# Nanobody variants against an Acinetobacter DUF3850 protein

The target is a DUF3850 domain-containing protein from Acinetobacter.

Target sequence: MDLIEKYGSYDAAKAKQQELSKMAADPRLLFVGNIIKEIGEIEIGLLDYRRQHNIFEVGDKVVFKNVEKFKDNMLQVAHIELQKVLDIKSGLNGYTSFDELRHAEPEELEAGKRLEVNQ

Starting nanobody, numbered sequentially rather than by an antibody scheme: QWQLVESGGGLVQAGGSLRLSCTASGFTVSEYITGWYRQTAGNEREWVAFIYGESVQIYADSVKGRFTISRDNAKNTVYLQMNSLKPEDTAVYYCATIDEEGTIETQYWGQGTPVTVSS

Predicted starting complex, target first:
């Protein structure tokens, strides 16, 4: 199920997740297991949405899109407004246009670097 | 006959780390939603983290990026790695497992393990 189709917007899904998180703390609530699973579904959907729309949040793992221009190192978004990234292997900071970046794929997260894929 | 036993709590300075363990007996932990709640001196209970399915992991906002939940199926044990601890993390930490059988939901709790984070 598409996150936006189910919850209306990215921000609405985040707000719903916060509401569910408060409910999950109530020991008198019946069927808290379903609430926990919905929180997990929203978390997965939020990341998928950011991946699909090339939207970045602090902490997101990213790689450079242009394999001919940039190395395969994996970066982490450090600051949105400053366009700052952190190389996760070296710890060095850099500044780049987020247009040069894409989210790391699951296989790349496991490998710790950009992998060659056909486009 | 079903038991959850927490361990690993103690006194630690702010910025420090602790690893909590929750060992289950009488059932297989990977078949259920298992995680951690904490209860502070103010008597507010809050959920901290859950793990379920193959490896779905969710965290409360207050601990994201600092705490990591994991599971060792061979030892029938769930762990909570707590890093960058703050005084507000001071609480009794409870392991909980949610058993969903048919239309019935039952929650199982451990005895709790105290964590104190000094400033």
């Amino acid at each position: 199920m598409d996150l936006i189709e189910k919850y209306g917007s990215y921000d609405a899904a985040k707000a719903k997740q916060q509401e569910l998180s408060k409910m999950a703390a109530d020991p008198r609530l019946l069927f808290v297991g379903n609430i926990i699973k919905e929180i997990g579904e929203i978390e997965i959907g939020l990341l998928d949405y950011r991946r699909q729309h090339n939207i970045f949040e602090v902490g997101d793992k990213v790689v450079f899109k242009n394999v001919e221009k940039f190395k395969d190192n994996m970066l982490q978004v450090a600051h949105i407004e400053l366009q700052k990234v952190l190389d996760i292997k070296s710890g060095l900071n850099g500044y780049t246009s987020f247009d040069e970046l894409r989210h790391a794929e699951p296989e790349e997260l496991e490998a710790g670097k950009r992998l060659e894929v056909n486009q | 006959q079903w038991q959850l036993v927490e361990s690993g709590g103690g006194l630690v300075q702010a910025g420090g780390s602790l690893r909590l363990s929750c060992t289950a007996s009488g059932f297989t932990v990977s078949e259920y939603i298992t995680g951690w709640y904490r209860q502070t001196a103010g008597n507010e209970r809050e959920w901290v983290a859950f793990i379920y399915g193959e490896s779905v992991q969710i965290y409360a906002d207050s601990v994201k990026g600092r705490f990591t939940i994991s599971r060792d199926n061979a030892k029938n044990t769930v762990y909570l790695q707590m890093n960058s601890l703050k005084p507000e993390d001071t609480a009794v930490y409870y392991c909980a497992t949610i058993d969903e059988e048919g239309t019935i939901e039952t929650q199982y709790w451990g005895q709790g393990t105290p964590v104190t984070v000094s400033s």

Every structure and outcome here reflects a computed view of the interface, with nothing measured at the bench.

## I to V at position 58 and E to W at position 105

Together these replacements leave predicted affinity about level, so the starting design remains the current lead. In CDR2, the shorter V58 keeps target I39 but lets go of I36. In CDR3, E105 lies against target F31 and V32 and hydrogen-bonds to the backbone of V32 and G33, whereas W105 finds no lasting partner. The contacts do not explain why these losses cost so little.

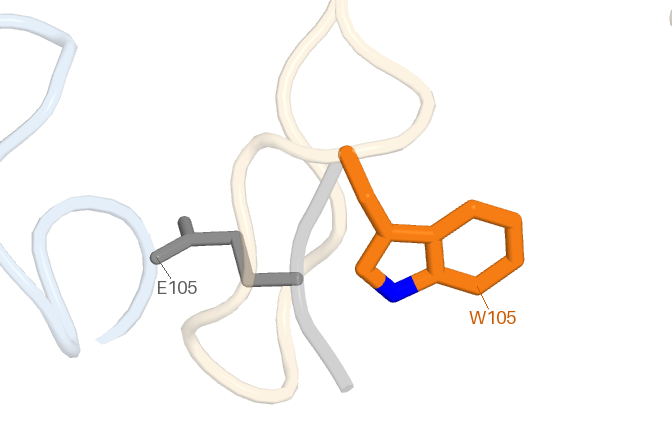
E to W at position 105, with the old binder overlaid on the new pose, the old side chain gray, the new one orange and no target residue (otherwise blue) near enough to draw. Here and below, any dashes link polar atoms that lie close in one sampled model; the text goes by what most predictions agree on, which may be fewer bonds.

## I to M at position 58 and E to Q at position 100

Predicted affinity falls with this pair. In the current lead, I58 touches target I36 and I39, while E100 in CDR3 meets target G33 and forms a salt bridge with K37. Glutamine removes the charge and methionine is more flexible than isoleucine, but the variant cannot be placed reliably, and either replacement could be responsible.

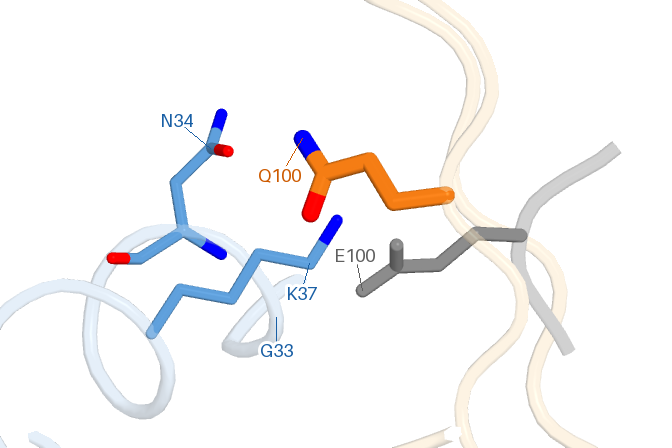
E to Q at position 100, beside target G33, N34 and K37.

## E to V at position 105

Valine raises predicted affinity, and this variant becomes the current lead. V105 gives up the backbone hydrogen bonds to target V32 and G33 and rests on L30. Binder Y37 and Q107 now reach target P27, with Q107 bonding to its backbone, while binder I33 loses target K37. A closer fit along this nonpolar target loop may outweigh the lost bonds.

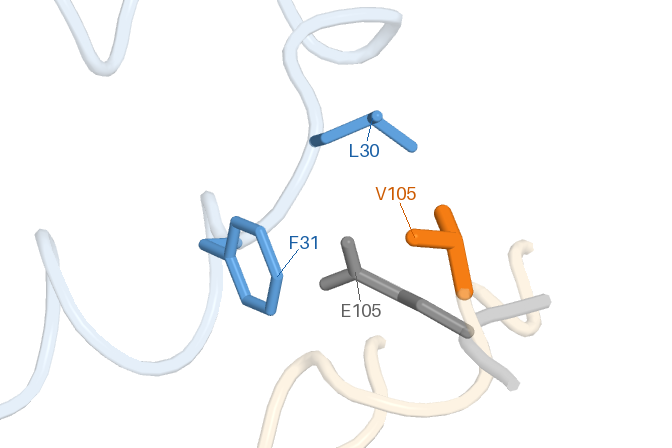
E to V at position 105, near target L30 and F31, with the old binder overlaid on the new pose.

## Q to E at position 57

Predicted affinity rises, and E57 is carried forward. Q57 in CDR2 has no stable partner, but the similarly sized glutamate forms a salt bridge with K61 on a target strand, which probably drives the gain. Elsewhere, binder I33 regains target K37, binder Y52 meets target G40, and the backbone of binder F67 bonds to target Q76. In exchange, binder Y37, K64 and V105 lose their links to target A24, E43 and L30, respectively.

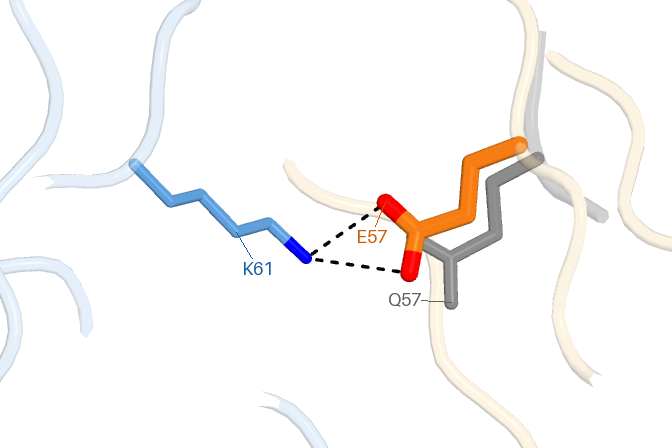
Q to E at position 57, with target K61.

## V to Y at position 56

This replacement brings a large fall in predicted affinity. V56 in CDR2 fits against G40 and I44 on a target helix, and tyrosine keeps only I44. Nearby, binder Y52 loses target I36, G40 and its bond to the K37 backbone. The bulky ring seems to unseat its neighbour, and new contacts from framework Y37 and W47 do not compensate.

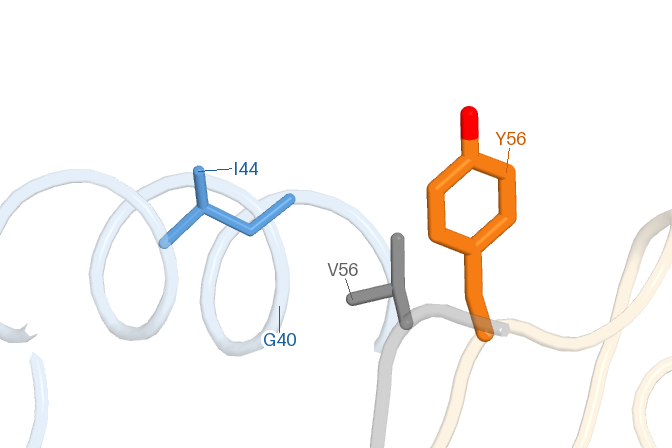
V to Y at position 56, beside target G40 and I44.

## Y to D at position 52

With aspartate here, predicted affinity falls. Y52 in CDR2 spreads across target I36, K37 and G40 and hydrogen-bonds to the K37 backbone. D52 holds none of these, so a short acid appears a poor substitute for the ring, even near a lysine. Binder I33 and E100 also shed contacts around target F31 to G33, although binder I104 picks up V32.

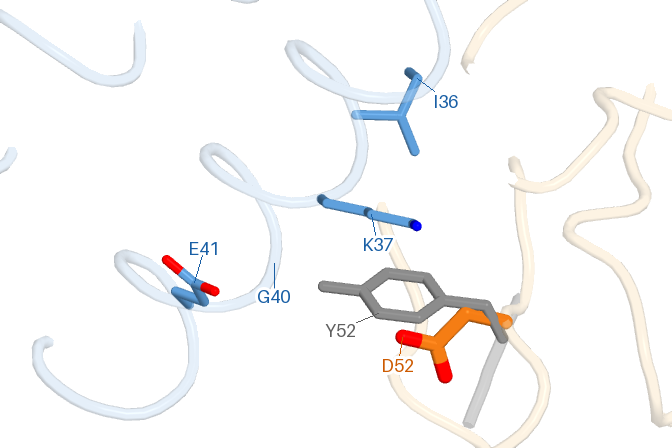
Y to D at position 52, with target I36, K37, G40 and E41.

## Y to D at position 52 and E to L at position 100

Predicted affinity falls steeply, and no dependable binding arrangement emerges. Besides removing the Y52 ring, the pair removes a glutamate that, in the current lead, touches target F31 and G33 and bonds to the backbone of V32, G33 and N34. Leucine's side chain cannot make those bonds, which may be why the fall exceeds that with D52 alone.

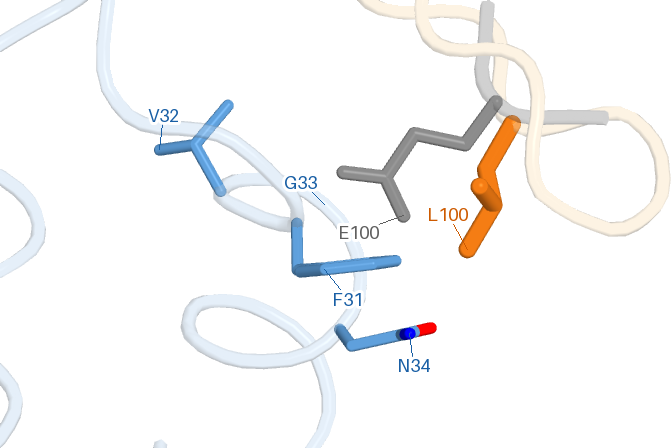
E to L at position 100, near target F31, V32, G33 and N34, with the variant overlaid on the earlier design's pose.

## I to H at position 33

Histidine sends predicted affinity sharply down. I33 in CDR1 nestles against target G33, I36 and K37, where glycine leaves the helix surface open to close approach. A flat, more polar ring probably suits that spot poorly, though the variant's placement is too uncertain to show how.

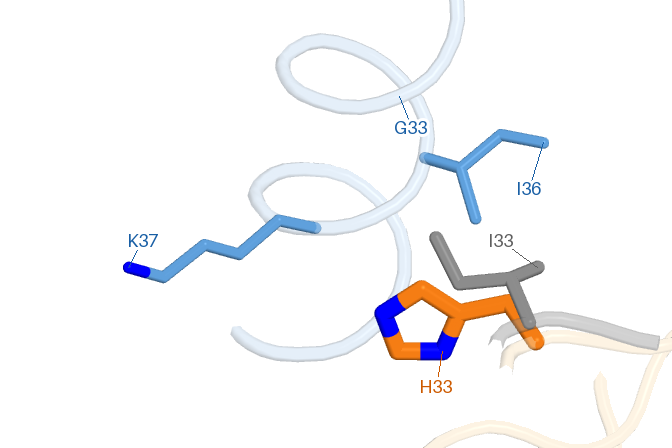
I to H at position 33, beside target G33, I36 and K37.

## F to L at position 50 and I to M at position 58

The result is a large fall in predicted affinity. In the current lead, both CDR2 residues cover target I36, and I58 also reaches I39. The replacements remain hydrophobic yet yield no trustworthy pose, suggesting that shape matters on this patch. Their separate effects are unknown.

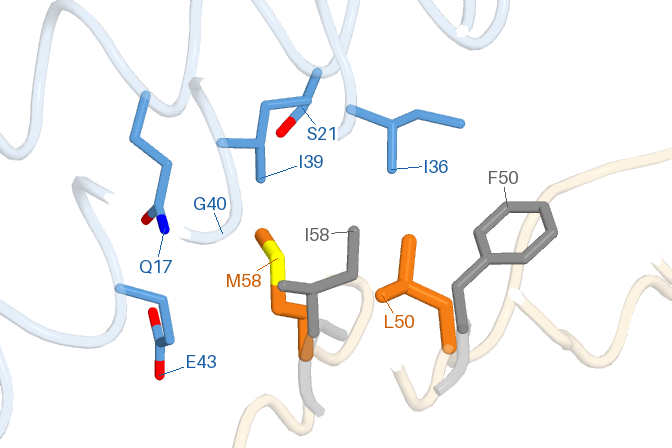
F to L at position 50 and I to M at position 58, with target Q17, S21, I36, I39, G40 and E43.

## E to F at position 100

Predicted affinity falls with phenylalanine. F100 leans on target G33 and K37 but forfeits the bonds from E100 to the backbone of V32, G33 and N34. A target helix begins here, and the exposed amide groups at a helix start generally favor a carboxylate. With valine at binder position 105, this variant appears to leave them without one.

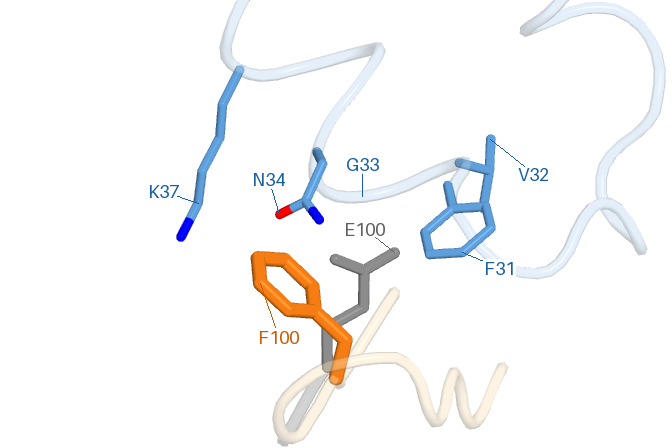
E to F at position 100, near target F31, V32, G33, N34 and K37.

## E to L at position 100 and V to E at position 105

Predicted affinity rises with this pair, and both join E57 in the current lead. V105 only grazes target L30 to V32, whereas the restored E105 touches F31 and takes over from E100 in bonding to the backbone of V32 and G33. L100 lies along target G33, N34 and K37. The pair plausibly works by keeping an acid at the helix start while adding nonpolar cover beside it.

Elsewhere, binder E44 gains target P27, and binder I98 moves from target V32 to G33. Binder Y52 and T103 lose target I36 and F31, respectively.

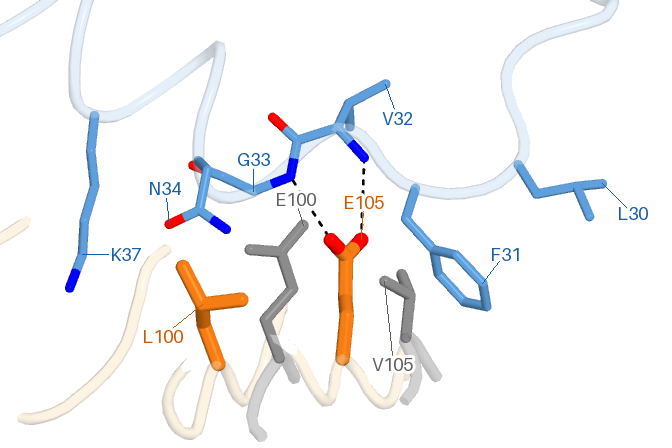
E to L at position 100 and V to E at position 105, with target L30 through N34 and K37.

## I to S at position 33

Serine causes a steep fall in predicted affinity. I33 rests on target K37 in the current lead, while S33 merely brushes I36. The pose shifts: binder V56 and I58 pick up target E43, while binder E44 loses target P27, Y52 its bond to target K37, and V56 target G40. As with histidine, the result suggests that this position needs aliphatic bulk.

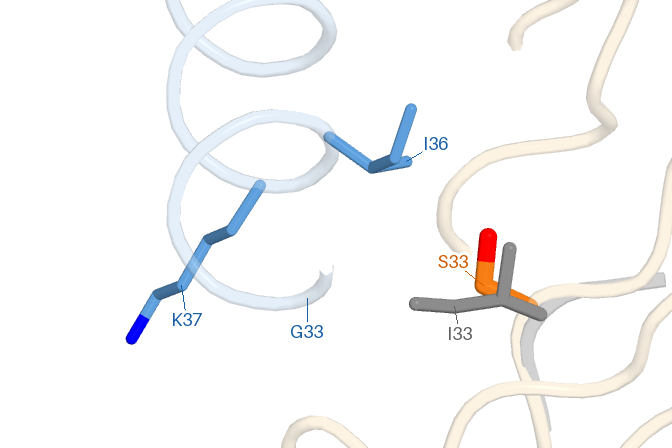
I to S at position 33, beside target G33, I36 and K37.

## I to Y at position 58

Here predicted affinity falls. I58 covers target I36 and I39, while tyrosine keeps I39, reaches Q17 and E43 and hydrogen-bonds to S21. Binder F50 also gains target I39. Losing I36 is not a sufficient explanation, since the V58 variant loses it with no net cost. The larger ring may fit less comfortably, but the contacts leave this unsettled.

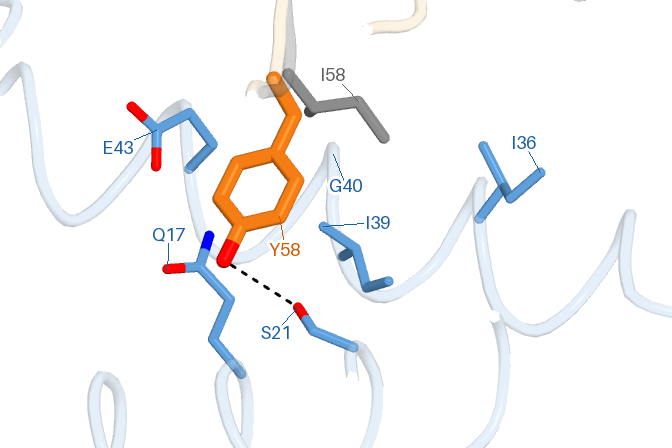
I to Y at position 58, among target Q17, S21, I36, I39, G40 and E43.

## I to S at position 98

Predicted affinity falls a long way. I98 in CDR3 sits against target G33, which the small, polar serine scarcely reaches. Framework Q81 and N83 also lose contacts with target I88 and, for N83, G91. Nonpolar bulk over G33 may therefore help hold the whole nanobody at an angle that lets its framework meet the target strands.

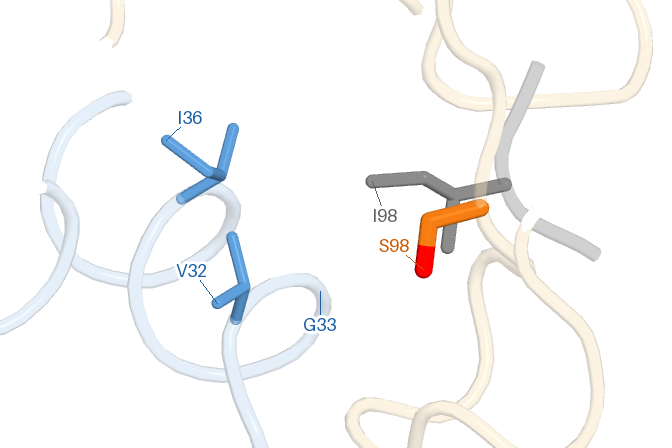
I to S at position 98, near target V32, G33 and I36.

## V to Q at position 56

Glutamine lowers predicted affinity. Like valine, it touches target G40 and I44, and it adds a hydrogen bond to the G40 backbone, so the contacts alone do not account for the fall. Taken with the tyrosine variant, it suggests that a compact nonpolar side chain best suits this stretch of helix.

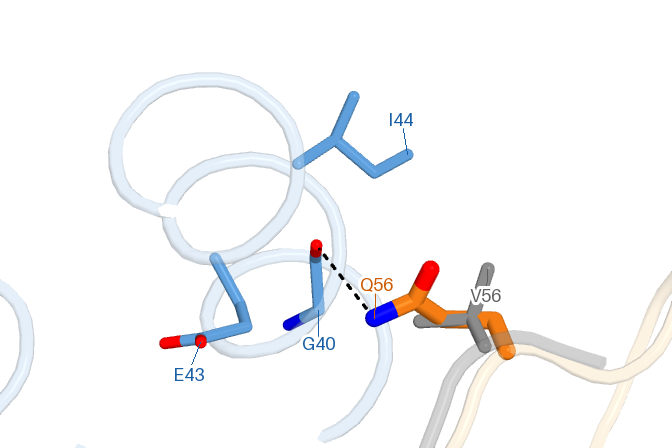
V to Q at position 56, with target G40, E43 and I44.

## E to Y at position 105

A fall in predicted affinity follows this replacement. Y105 stretches along target L30 to N34 and bonds to N34, but loses the backbone bonds to V32 and G33. Binder Y37, Q107 and W109 replace E44 at target P27, while binder I98 and L100 lose target G33 and N34, respectively. Broader contact apparently cannot make up for the carboxylate when there is no E100 to stand in.

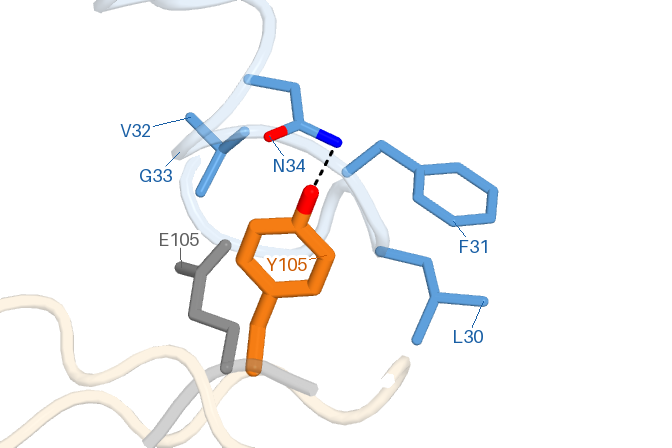
E to Y at position 105, alongside target L30 through N34.

## E to R at position 105

Predicted affinity falls when the charge is reversed. R105 keeps neither the contact with target F31 nor the bonds to V32 and G33, and binder I98 slides from target G33 to V32. Arginine is positive and donates hydrogen bonds, which probably makes it a poor partner for the amides at a helix start.

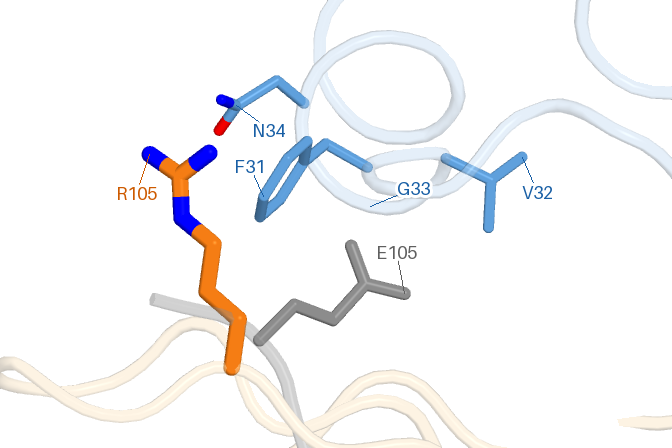
E to R at position 105, near target F31, V32, G33 and N34.

## E to A at position 57 and D to E at position 99

Together these produce a large fall in predicted affinity. A57 loses the salt bridge to target K61, and framework Q81 and N83 lose contacts around target L86 and I88. Position 99 in CDR3 has no persistent target partner with either acid. The missing bridge is a likely contributor, given the earlier gain from E57, but an effect of E99 on loop shape cannot be excluded.

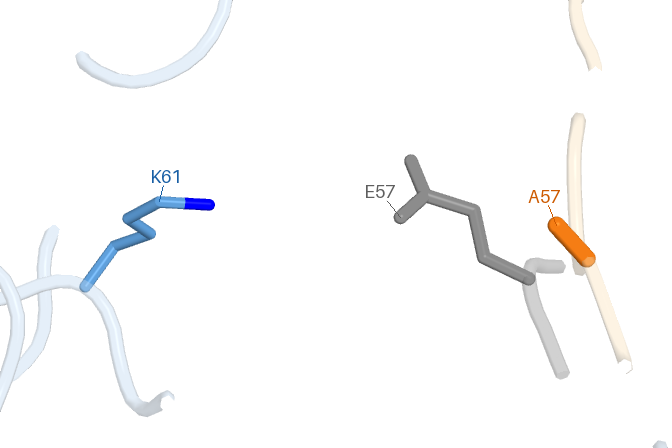
E to A at position 57, with target K61.

## The final design

The best of the series is the variant that combines E57, L100 and E105. It differs from the start by Q to E at position 57 and E to L at position 100. Its predicted affinity is far higher than that of the start, and its interface is modelled with confidence.

Final sequence: QWQLVESGGGLVQAGGSLRLSCTASGFTVSEYITGWYRQTAGNEREWVAFIYGESVEIYADSVKGRFTISRDNAKNTVYLQMNSLKPEDTAVYYCATIDLEGTIETQYWGQGTPVTVSS

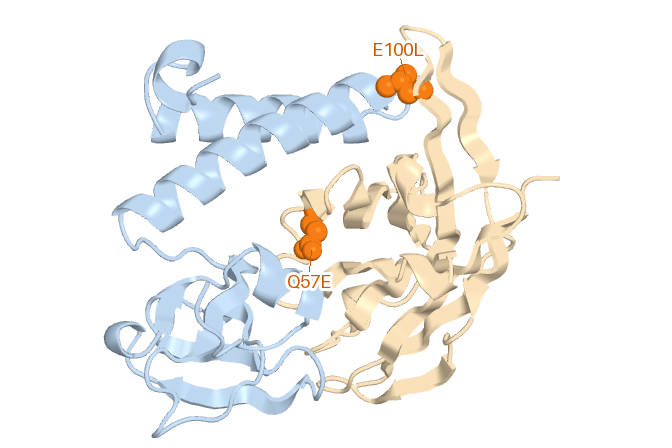
The whole final complex, with the target pale blue, the binder pale orange and the side chains that differ from the start as orange spheres.

## What this target wants from a binder

The predictions favor a close, mostly nonpolar fit along the target helix from G33 to I44. Binder I33, I98 and L100 supply aliphatic bulk around target G33 and K37. Binder F50 and I58 cover the patch at target I36 and I39, Y52 lays a ring over target K37 and G40 with a backbone hydrogen bond, and compact V56 meets target G40 and I44.

They also favor two acidic anchors. One is binder E57, opposite target K61. The other is a glutamate at the backbone of target V32 and G33, supplied from binder position 100 or 105, with E105 beside L100 ranking best. Framework E44 and W47 extend the modelled interface toward target S21 to P27, and F67, T68, Q81 and N83 meet the target strands, though no variant tests these positions directly.

Predicted affinity suffers from polar replacements at binder positions 33 and 98, a short acid at 52, larger side chains at 56, tyrosine at 58, and leaving neither 100 nor 105 acidic. Extra contacts alone are a poor guide, since Y58, Q56 and Y105 each add some while predicted affinity falls.